Substitutions in a nanobody directed at a Flavobacteriaceae histidine kinase

The site on this Flavobacteriaceae histidine kinase mixes two kinds of chemistry. Its helices expose acidic side chains, which are costly to bury without polar partners, beside leucines that offer nonpolar contact. The binder, a 113-residue nanobody, must accommodate both.

Target: MENNHTTLSRPRKIEKLHWHIQHWKSDLQFLEDEIIFVEQLLNSNIFESNKSGMSDKLEDYLTRLATFNDRKTKVRLLISKHENQLGTVMESTNDNVITDFHHRHDDLELEVLDCTDNFKSLKAEIFNFVSGILKNRKSNTD

Starting binder: DVQLVESGGGLVQPGGSLRLSCAASESISEILQIAWYRQGPGEQRELVAVIGRKQRQIYADSVKGRFTISRDNAKNMVYLLMSNLRPEDTAVYYCNRGAGYPWGQGTQVTVSS

Folding the sequences together gives this model.
């Protein structure tokens, strides 16, 4: 890019919007795959579930994952609606339509980033918890 | 391996009530959580309510105060009591253990005058 904010031609600006949308879709698909993996991990037999403290923590993580998965699904819908509107913007000569689309695009980009960042934080918390359990099991068997 | 089967859907007027049932093929006493989801026409499936093994309940904002999830481990059943139903509650309702588990056929709820 020659200038980050003001010098892109209209066709290149629209192409960049499309590129962002495709990457957001890919990012959310990866999140979906990770959520499935983490839920299966938390439901696995490696946990001794007869202790109330461990059961409470597992339940809390599973609830937070379900709530997050619901948010991810809503963000995916917003991306799909935004992508459908891009066709109209590509054919428009009205600067207000184009400017309004760019504003919505920026807002959605922030929402996608917040969504992915919140998941990374939750995942890290869960993996630290699981890692501690696995180290204890390894220590007891050696 | 546990199959969950939804039932109890139907046609109901706005303001009405309906109880959905989720029957499990095996014991649910060790299942950490079960949830209800719904999918409206042309929409993505969305979370409605969650119930944990220790009876912790969480609701979507859109249904809070109107819907009640409950769990009967002795009968291997999870229920969704829906009250003060609105047209926007029209959807196929599903119960599931989470994103990595297979979905059932669901049960249709239609709220229409």
């Amino acid at each position: 890019m020659e200038n980050n904010h003001t010098t892109l031609s209209r066709p290149r600006k629209i192409e960049k919007l499309h590129w962002h949308i495709q990457h957001w879709k890919s990012d959310l698909q990866f999140l979906e795959d990770e959520i499935i993996f983490v839920e299966q991990l938390l439901n696995s037999n490696i946990f001794e579930s007869n202790k109330s403290g461990m059961s409470d923590k597992l339940e809390d993580y599973l609830t937070r994952l379900a709530t997050f998965n619901d948010r991810k699904t809503k963000v995916r819908l917003l991306i799909s609606k935004h992508e459908n509107q891009l066709g109209t913007v590509m054919e428009s000569t009205n600067d207000n339509v184009i400017t309004d689309f760019h504003h919505r695009h920026d807002d959605l980009e922030l929402e996608v980033l917040d969504c992915t960042d919140n998941f990374k934080s939750l995942k890290a918390e869960i993996f630290n918890f699981v890692s501690g359990i696995l180290k204890n099991r390894k220590s007891n068997t050696d | 391996d546990v199959q969950l089967v939804e039932s109890g859907g139907g046609l109901v007027q706005p303001g009405g009530s309906l109880r959905l049932s989720c029957a499990a093929s095996e014991s649910i006493s060790e299942i950490l959580q079960i949830a209800w989801y719904r999918q409206g026409p042309g929409e993505q499936r969305e979370l409605v309510a969650v119930i944990g093994r220790k009876q912790r309940q969480i609701y979507a904002d859109s249904v809070k105060g109107r819907f009640t999830i409950s769990r009967d481990n002795a009968k291997n059943m999870v229920y969704l009591l829906m009250s003060n139903l609105r047209p926007e509650d029209t959807a196929v309702y599903y119960c599931n253990r989470g994103a990595g588990y297979p979905w059932g056929q669901g049960t249709q709820v239609t709220v229409s005058s």

Residues are numbered sequentially along each chain, not by an antibody scheme. All structures and effects come from computation, and none is measured experimentally. Initially, the binder's CDR1 lies on target Leu58, Leu62 and Thr63, CDR2 faces Asp56, Glu59 and Asp60, and CDR3 reaches Glu39. Each variant is built on the running best, beginning with this design. Substitutions always refer to the binder.

(1) The first variant combines p.Leu32Phe and p.Gln33Arg in CDR1. Leu32 rests on target Leu58 and Leu62, while Gln33 hydrogen-bonds to target Leu62 and Thr63. Predicted binding is greatly diminished. No reliable binding geometry emerges, possibly because the larger side chains crowd the leucine patch.

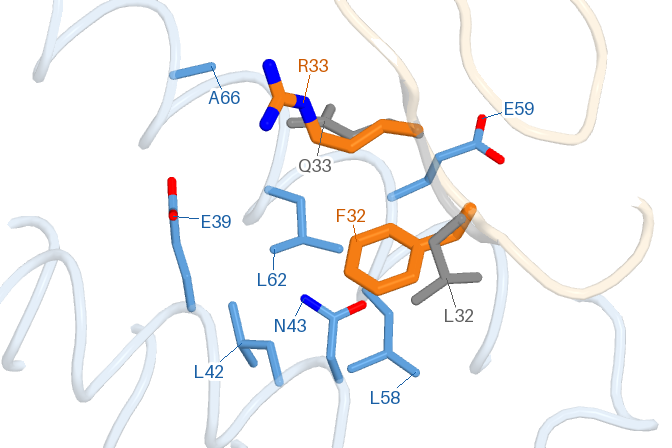
Substitutions p.Leu32Phe and p.Gln33Arg are overlaid on the earlier pose near target Leu58 and Leu62, with old side chains gray, new ones orange and target residues blue. Here and below, any dashes link polar atoms that lie close in one sampled model; the text follows the consensus of the predictions, so the two can differ.

(2) Next come p.Leu32Gly, p.Gly52Met and p.Gly100Leu. Leu32 covers the target leucines, Gly52 (CDR2) grazes target Glu59, and Gly100 (CDR3) skims target Ile36, Glu39 and Gln40. This set is predicted to fall far below the running best. Its placement is uncertain; lost leucine packing and added bulk at the glycines could each contribute.

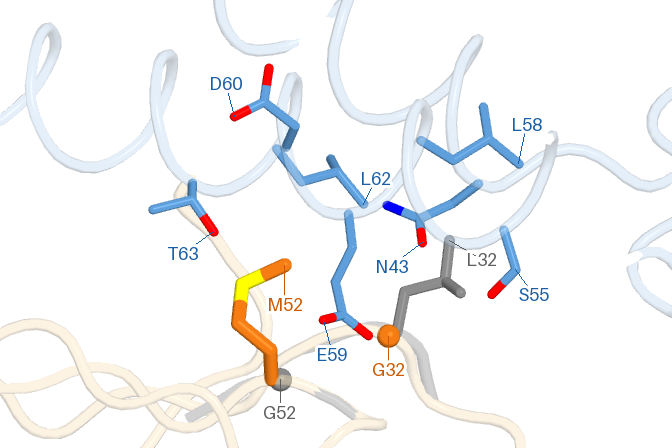
Substitutions p.Leu32Gly and p.Gly52Met are overlaid on the earlier pose near target Leu58, Glu59 and Leu62.

(3) Substitution p.Leu32Ala shortens the same leucine, and p.Tyr101Ser replaces a CDR3 ring in slight contact with target Asn43. Computed affinity is sharply reduced. The complex is again poorly defined, suggesting that position 32 needs leucine's size, although it never changes alone.

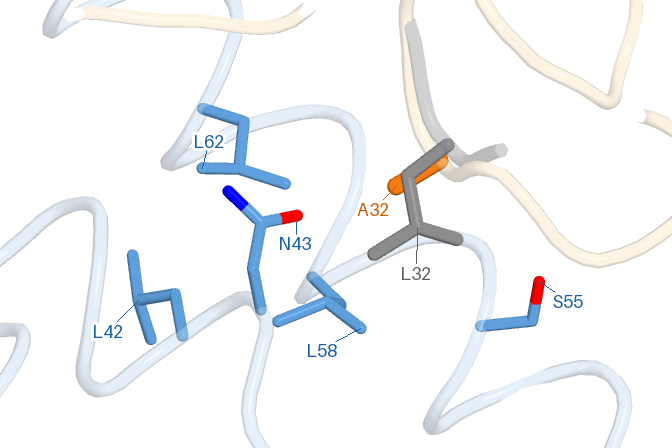
Substitution p.Leu32Ala is shown with target Leu42, Leu58 and Leu62.

(4) In CDR2, p.Arg53Leu accompanies p.Lys54Arg. Arg53 hydrogen-bonds to target Ser55 and, through its backbone, to Glu59. Lys54 forms a salt bridge with target Asp56 and a backbone bond to Glu59. The pair seems to favor complex formation in the model and becomes the running best. Arg54 preserves the lysine's contacts, Leu53 only brushes Glu59, and binder Gly100 gains a backbone bond to target Glu39. The local contacts do not explain the gain.

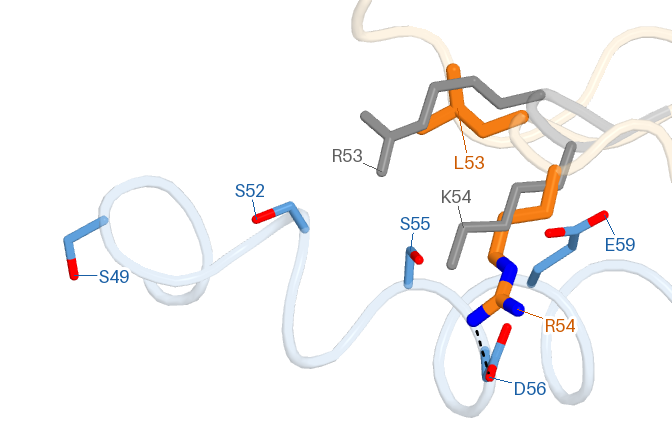
Substitutions p.Arg53Leu and p.Lys54Arg are shown with target Ser55, Asp56 and Glu59.

(5) Here p.Gly52Glu and p.Arg56Asn are examined. Both original residues lie loosely against target Glu59, and Arg56 also approaches target Asp60. Predicted binding is severely weakened. The binder finds no dependable orientation, plausibly because adding an acid and removing a base makes CDR2 less compatible with this acidic surface.

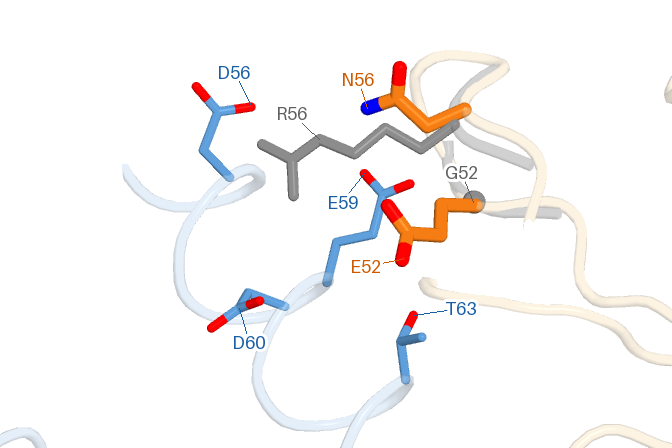
Substitutions p.Gly52Glu and p.Arg56Asn are overlaid on the earlier pose near target Asp56, Glu59 and Asp60.

(6) Substitution p.Gly52Thr, at the glycine beside target Glu59, is paired with p.Ala99Val in CDR3, where the backbone bonds to target Glu39. The variant is predicted to outperform the running best by a wide margin and replaces it. Thr52 packs against Glu59 and hydrogen-bonds to it, while Val99 keeps the backbone bond and reaches target Asn69. Binder Tyr101 now rests on Glu39, and Gln33 trades a hydrogen bond to target Thr63 for packing. Both short, branched residues may fill gaps, with threonine also satisfying a carboxylate.

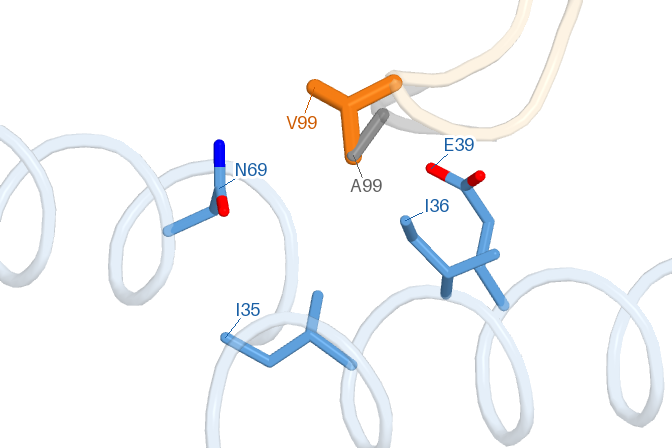
Substitution p.Ala99Val is shown with target Ile35, Ile36, Glu39 and Asn69.

(7) This variant carries p.Arg54Ile, p.Gly100Ser and p.Tyr101Gly. Arg54 engages target Asp56 and Glu59, while the Gly100 backbone and Tyr101 meet target Glu39. Modelled affinity drops steeply. No convincing complex forms. Isoleucine offers the acids no polar side chain and glycine removes the ring, so either could be responsible.

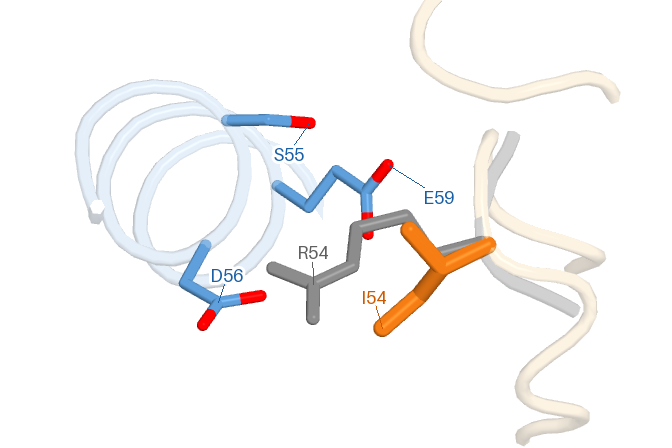
Substitution p.Arg54Ile is overlaid on the earlier pose near target Ser55, Asp56 and Glu59.

(8) Substitutions p.Arg56Ile, p.Ile58Leu and p.Tyr101Arg alter residues that respectively graze target Asp60, lie on Thr63 and lie on Glu39. The set is predicted to disfavor complex formation strongly. The binding mode is unresolved, and these modest original contacts do not account for so large a loss.

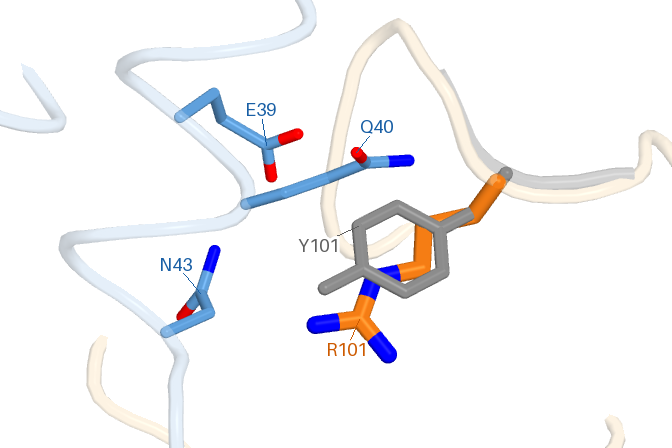
Substitution p.Tyr101Arg is shown with target Glu39, Gln40 and Asn43.

(9) Here p.Gln33Thr and p.Arg54Tyr are tested. Gln33 lies across target Leu62 and Thr63, and Arg54 pairs with target Asp56. Computed binding is much diminished. With no trustworthy structure, the cause is uncertain: threonine may be too short, or the aromatic ring may fit poorly among the acids.

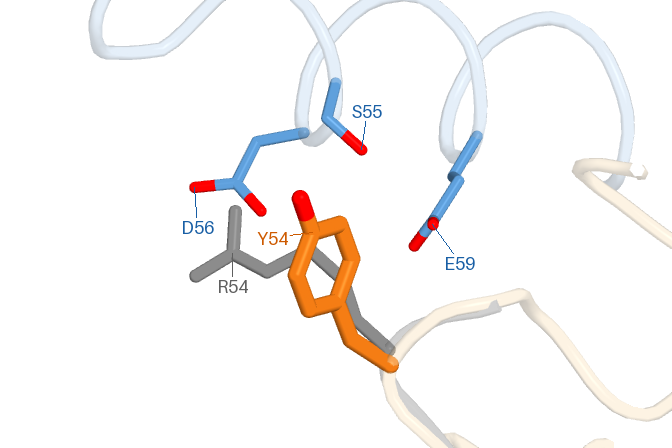
Substitution p.Arg54Tyr is overlaid on the earlier pose near target Ser55, Asp56 and Glu59.

(10) The next set is p.Gln33Leu, p.Ile58Thr and p.Gly100Ser. Gln33 contacts target Leu62 and bonds to the Thr63 backbone, Ile58 rests on Thr63, and Gly100 bonds to target Glu39. The variant is predicted to surpass the running best and is carried forward. Leu33 retains the packing without the hydrogen bond, while Thr58 makes only slight contact. Ser100 keeps the backbone bond, adds hydrogen bonds to target Glu39 and Gln40, and packs against Ile36 and Gln40; binder Tyr101 loosens from Glu39. The hydroxyl and the nonpolar match to Leu62 may both help, although serine also appears in variant 7 and cannot be credited alone.

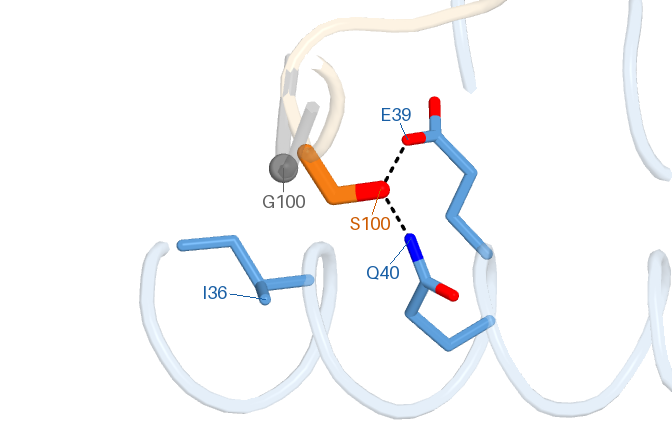
Substitution p.Gly100Ser is shown with target Ile36, Glu39 and Gln40.

(11) Substitutions p.Leu53Phe, p.Ser100Glu and p.Tyr101Trp replace the serine bonded to target Glu39 and Gln40 and two residues with marginal contacts. Predicted affinity is reduced. Phe53 gains packing on target Ser55, Leu58 and Glu59, but Glu100 loses both bonds to Glu39, and Trp101 finds no steady partner. Binder Glu30 also loses its salt bridge to target Lys51. An acid near Glu39 is a plausible liability.

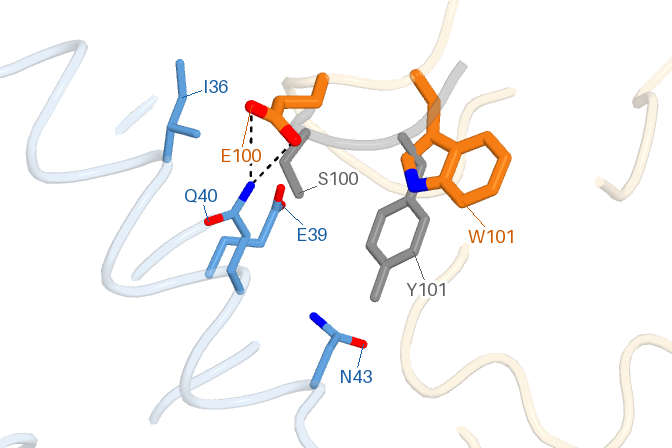
Substitutions p.Ser100Glu and p.Tyr101Trp are shown with target Ile36, Glu39, Gln40 and Asn43.

(12) This variant combines p.Arg54His, p.Ser100Arg and p.Tyr101Glu. Arg54 contacts target Ser52, Asp56 and Glu59, Ser100 bonds to target Glu39 and Gln40, and Tyr101 is peripheral. The changes seem to disfavor complex formation in the model. His54 contacts only Glu59, and Glu101 has no stable contact. Arg100 forms a salt bridge with Glu39, but binder positions 99 and 100 lose their backbone bonds to it, suggesting that charge pairing does not replace close loop fit.

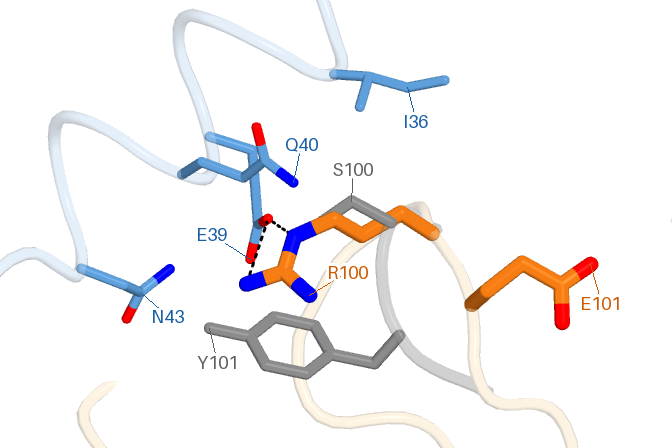
Substitutions p.Ser100Arg and p.Tyr101Glu are shown with target Ile36, Glu39, Gln40 and Asn43.

(13) Here p.Leu53Lys and p.Arg54Ser are examined. Leu53 brushes target Glu59, and Arg54 holds the salt bridge to target Asp56. Predicted binding is essentially unaffected, and the running best stays. Ser54 bonds to Glu59 through both backbone and side chain, while Lys53 makes little contact. The salt bridge thus appears dispensable, perhaps because the hydroxyl or the relocated positive charge compensates.

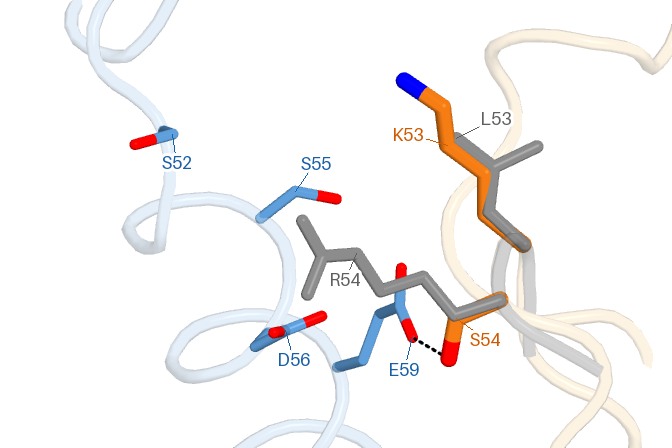
Substitutions p.Leu53Lys and p.Arg54Ser are shown with target Ser55, Asp56 and Glu59.

(14) In CDR3, p.Arg97Asn accompanies p.Ser100His. Arg97 skims target Glu39 and Asn43, and Ser100 bridges Glu39 and Gln40. The pair is predicted to underperform the running best. Asn97 makes no lasting contact. His100 keeps Ile36 packing and one bond to Glu39 but loses the backbone bond and Gln40, so a smaller residue probably fits better, though the lost charge may also matter.

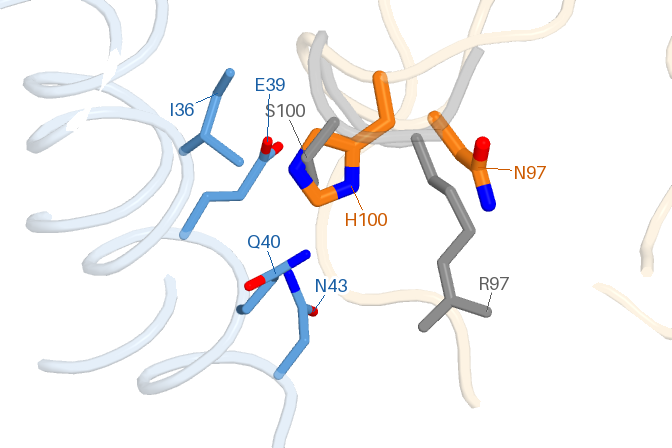
Substitutions p.Arg97Asn and p.Ser100His are shown with target Ile36, Glu39, Gln40 and Asn43.

(15) The set p.Leu32Asp, p.Leu53His and p.Val99Lys replaces residues that respectively cover the target leucines, graze Glu59, and contact Glu39 and Asn69. Computed affinity is greatly reduced. Asp32 pairs with target Lys51 but approaches Glu59 and loses Leu58. Lys99 pairs with target Glu32 but approaches Lys72. His53 remains marginal, and binder Ser100 loses its Ile36 packing and Gln40 bond. Repulsion and lost packing probably outweigh the new salt bridges.

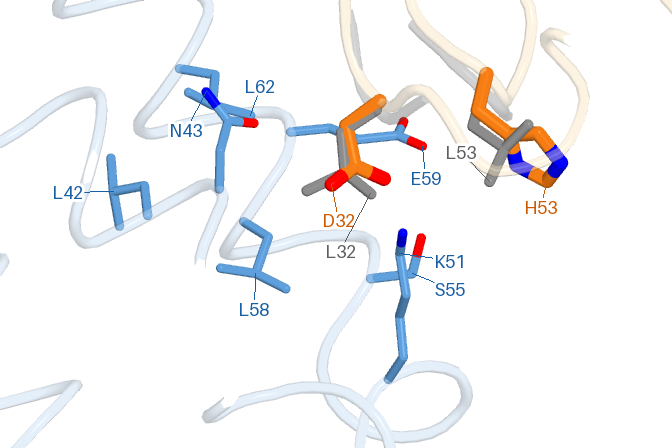
Substitutions p.Leu32Asp and p.Leu53His are shown with target Lys51, Leu58, Glu59 and Leu62.

(16) Substitution p.Glu30Asp shortens the CDR1 partner of target Lys51, and p.Thr58Asn replaces a residue in slight contact with target Thr63. Complex formation is predicted to be about the same, and the running best is retained. Asp30 loses the salt bridge, while Asn58 lightly meets target Thr63 and Thr67. Both positions appear peripheral.

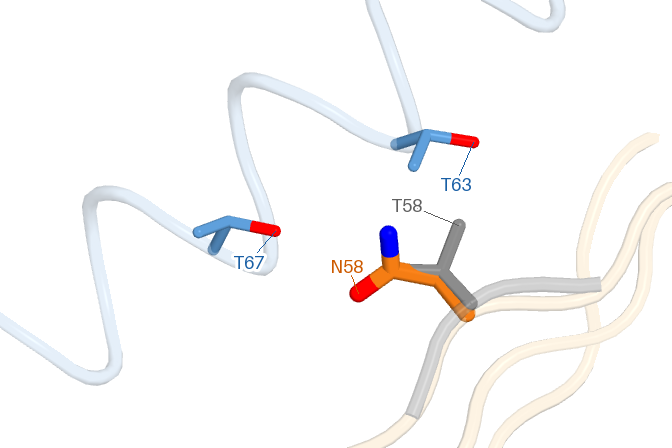
Substitution p.Thr58Asn is shown with target Thr63 and Thr67.

The best design overall is variant 10, which carries p.Gln33Leu, p.Gly52Thr, p.Arg53Leu, p.Lys54Arg, p.Ile58Thr, p.Ala99Val and p.Gly100Ser. Its interface is confidently modelled, and its predicted binding far exceeds that of the starting design.

Final binder: DVQLVESGGGLVQPGGSLRLSCAASESISEILLIAWYRQGPGEQRELVAVITLRQRQTYADSVKGRFTISRDNAKNMVYLLMSNLRPEDTAVYYCNRGVSYPWGQGTQVTVSS

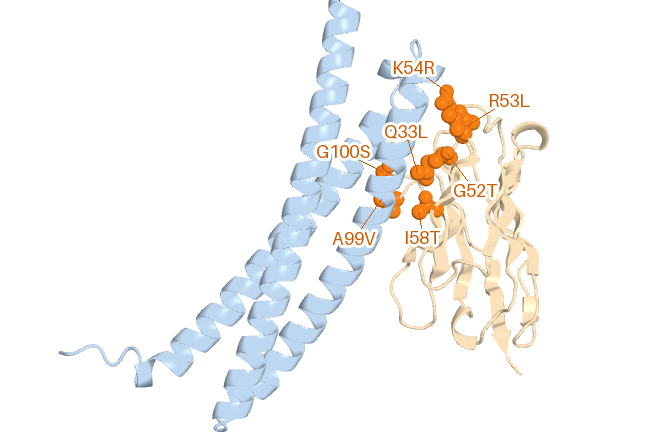
The final complex is shown with the target pale blue, the binder pale orange and side chains that differ from the start as orange spheres.

The predictions favor a binder with leucines at positions 32 and 33 covering target Leu58 and Leu62, flanked by hydrogen-bond donors for the acids. Target Glu59 suits threonine at binder position 52 and a polar residue at 54, either arginine or, alongside Lys53, serine. Target Glu39 suits a close CDR3 backbone, with valine at 99 and a small hydroxyl-bearing residue at 100. Framework Gln44 and Leu47 contact target Thr73 and Asp70, respectively, but are untested, while binder positions 30 and 58 seem tolerant.

Because every variant combines substitutions, these assignments remain inferences. The predictions argue against replacing binder Leu32, placing long side chains at 52 or 100, or putting hydrophobic ones at 54. Variants that replace Arg56 or Tyr101 also fare poorly, for reasons the contacts leave unclear. Above all, they disfavor acids beside target Glu39 or Glu59, and salt bridges gained at the expense of packing or backbone hydrogen bonds.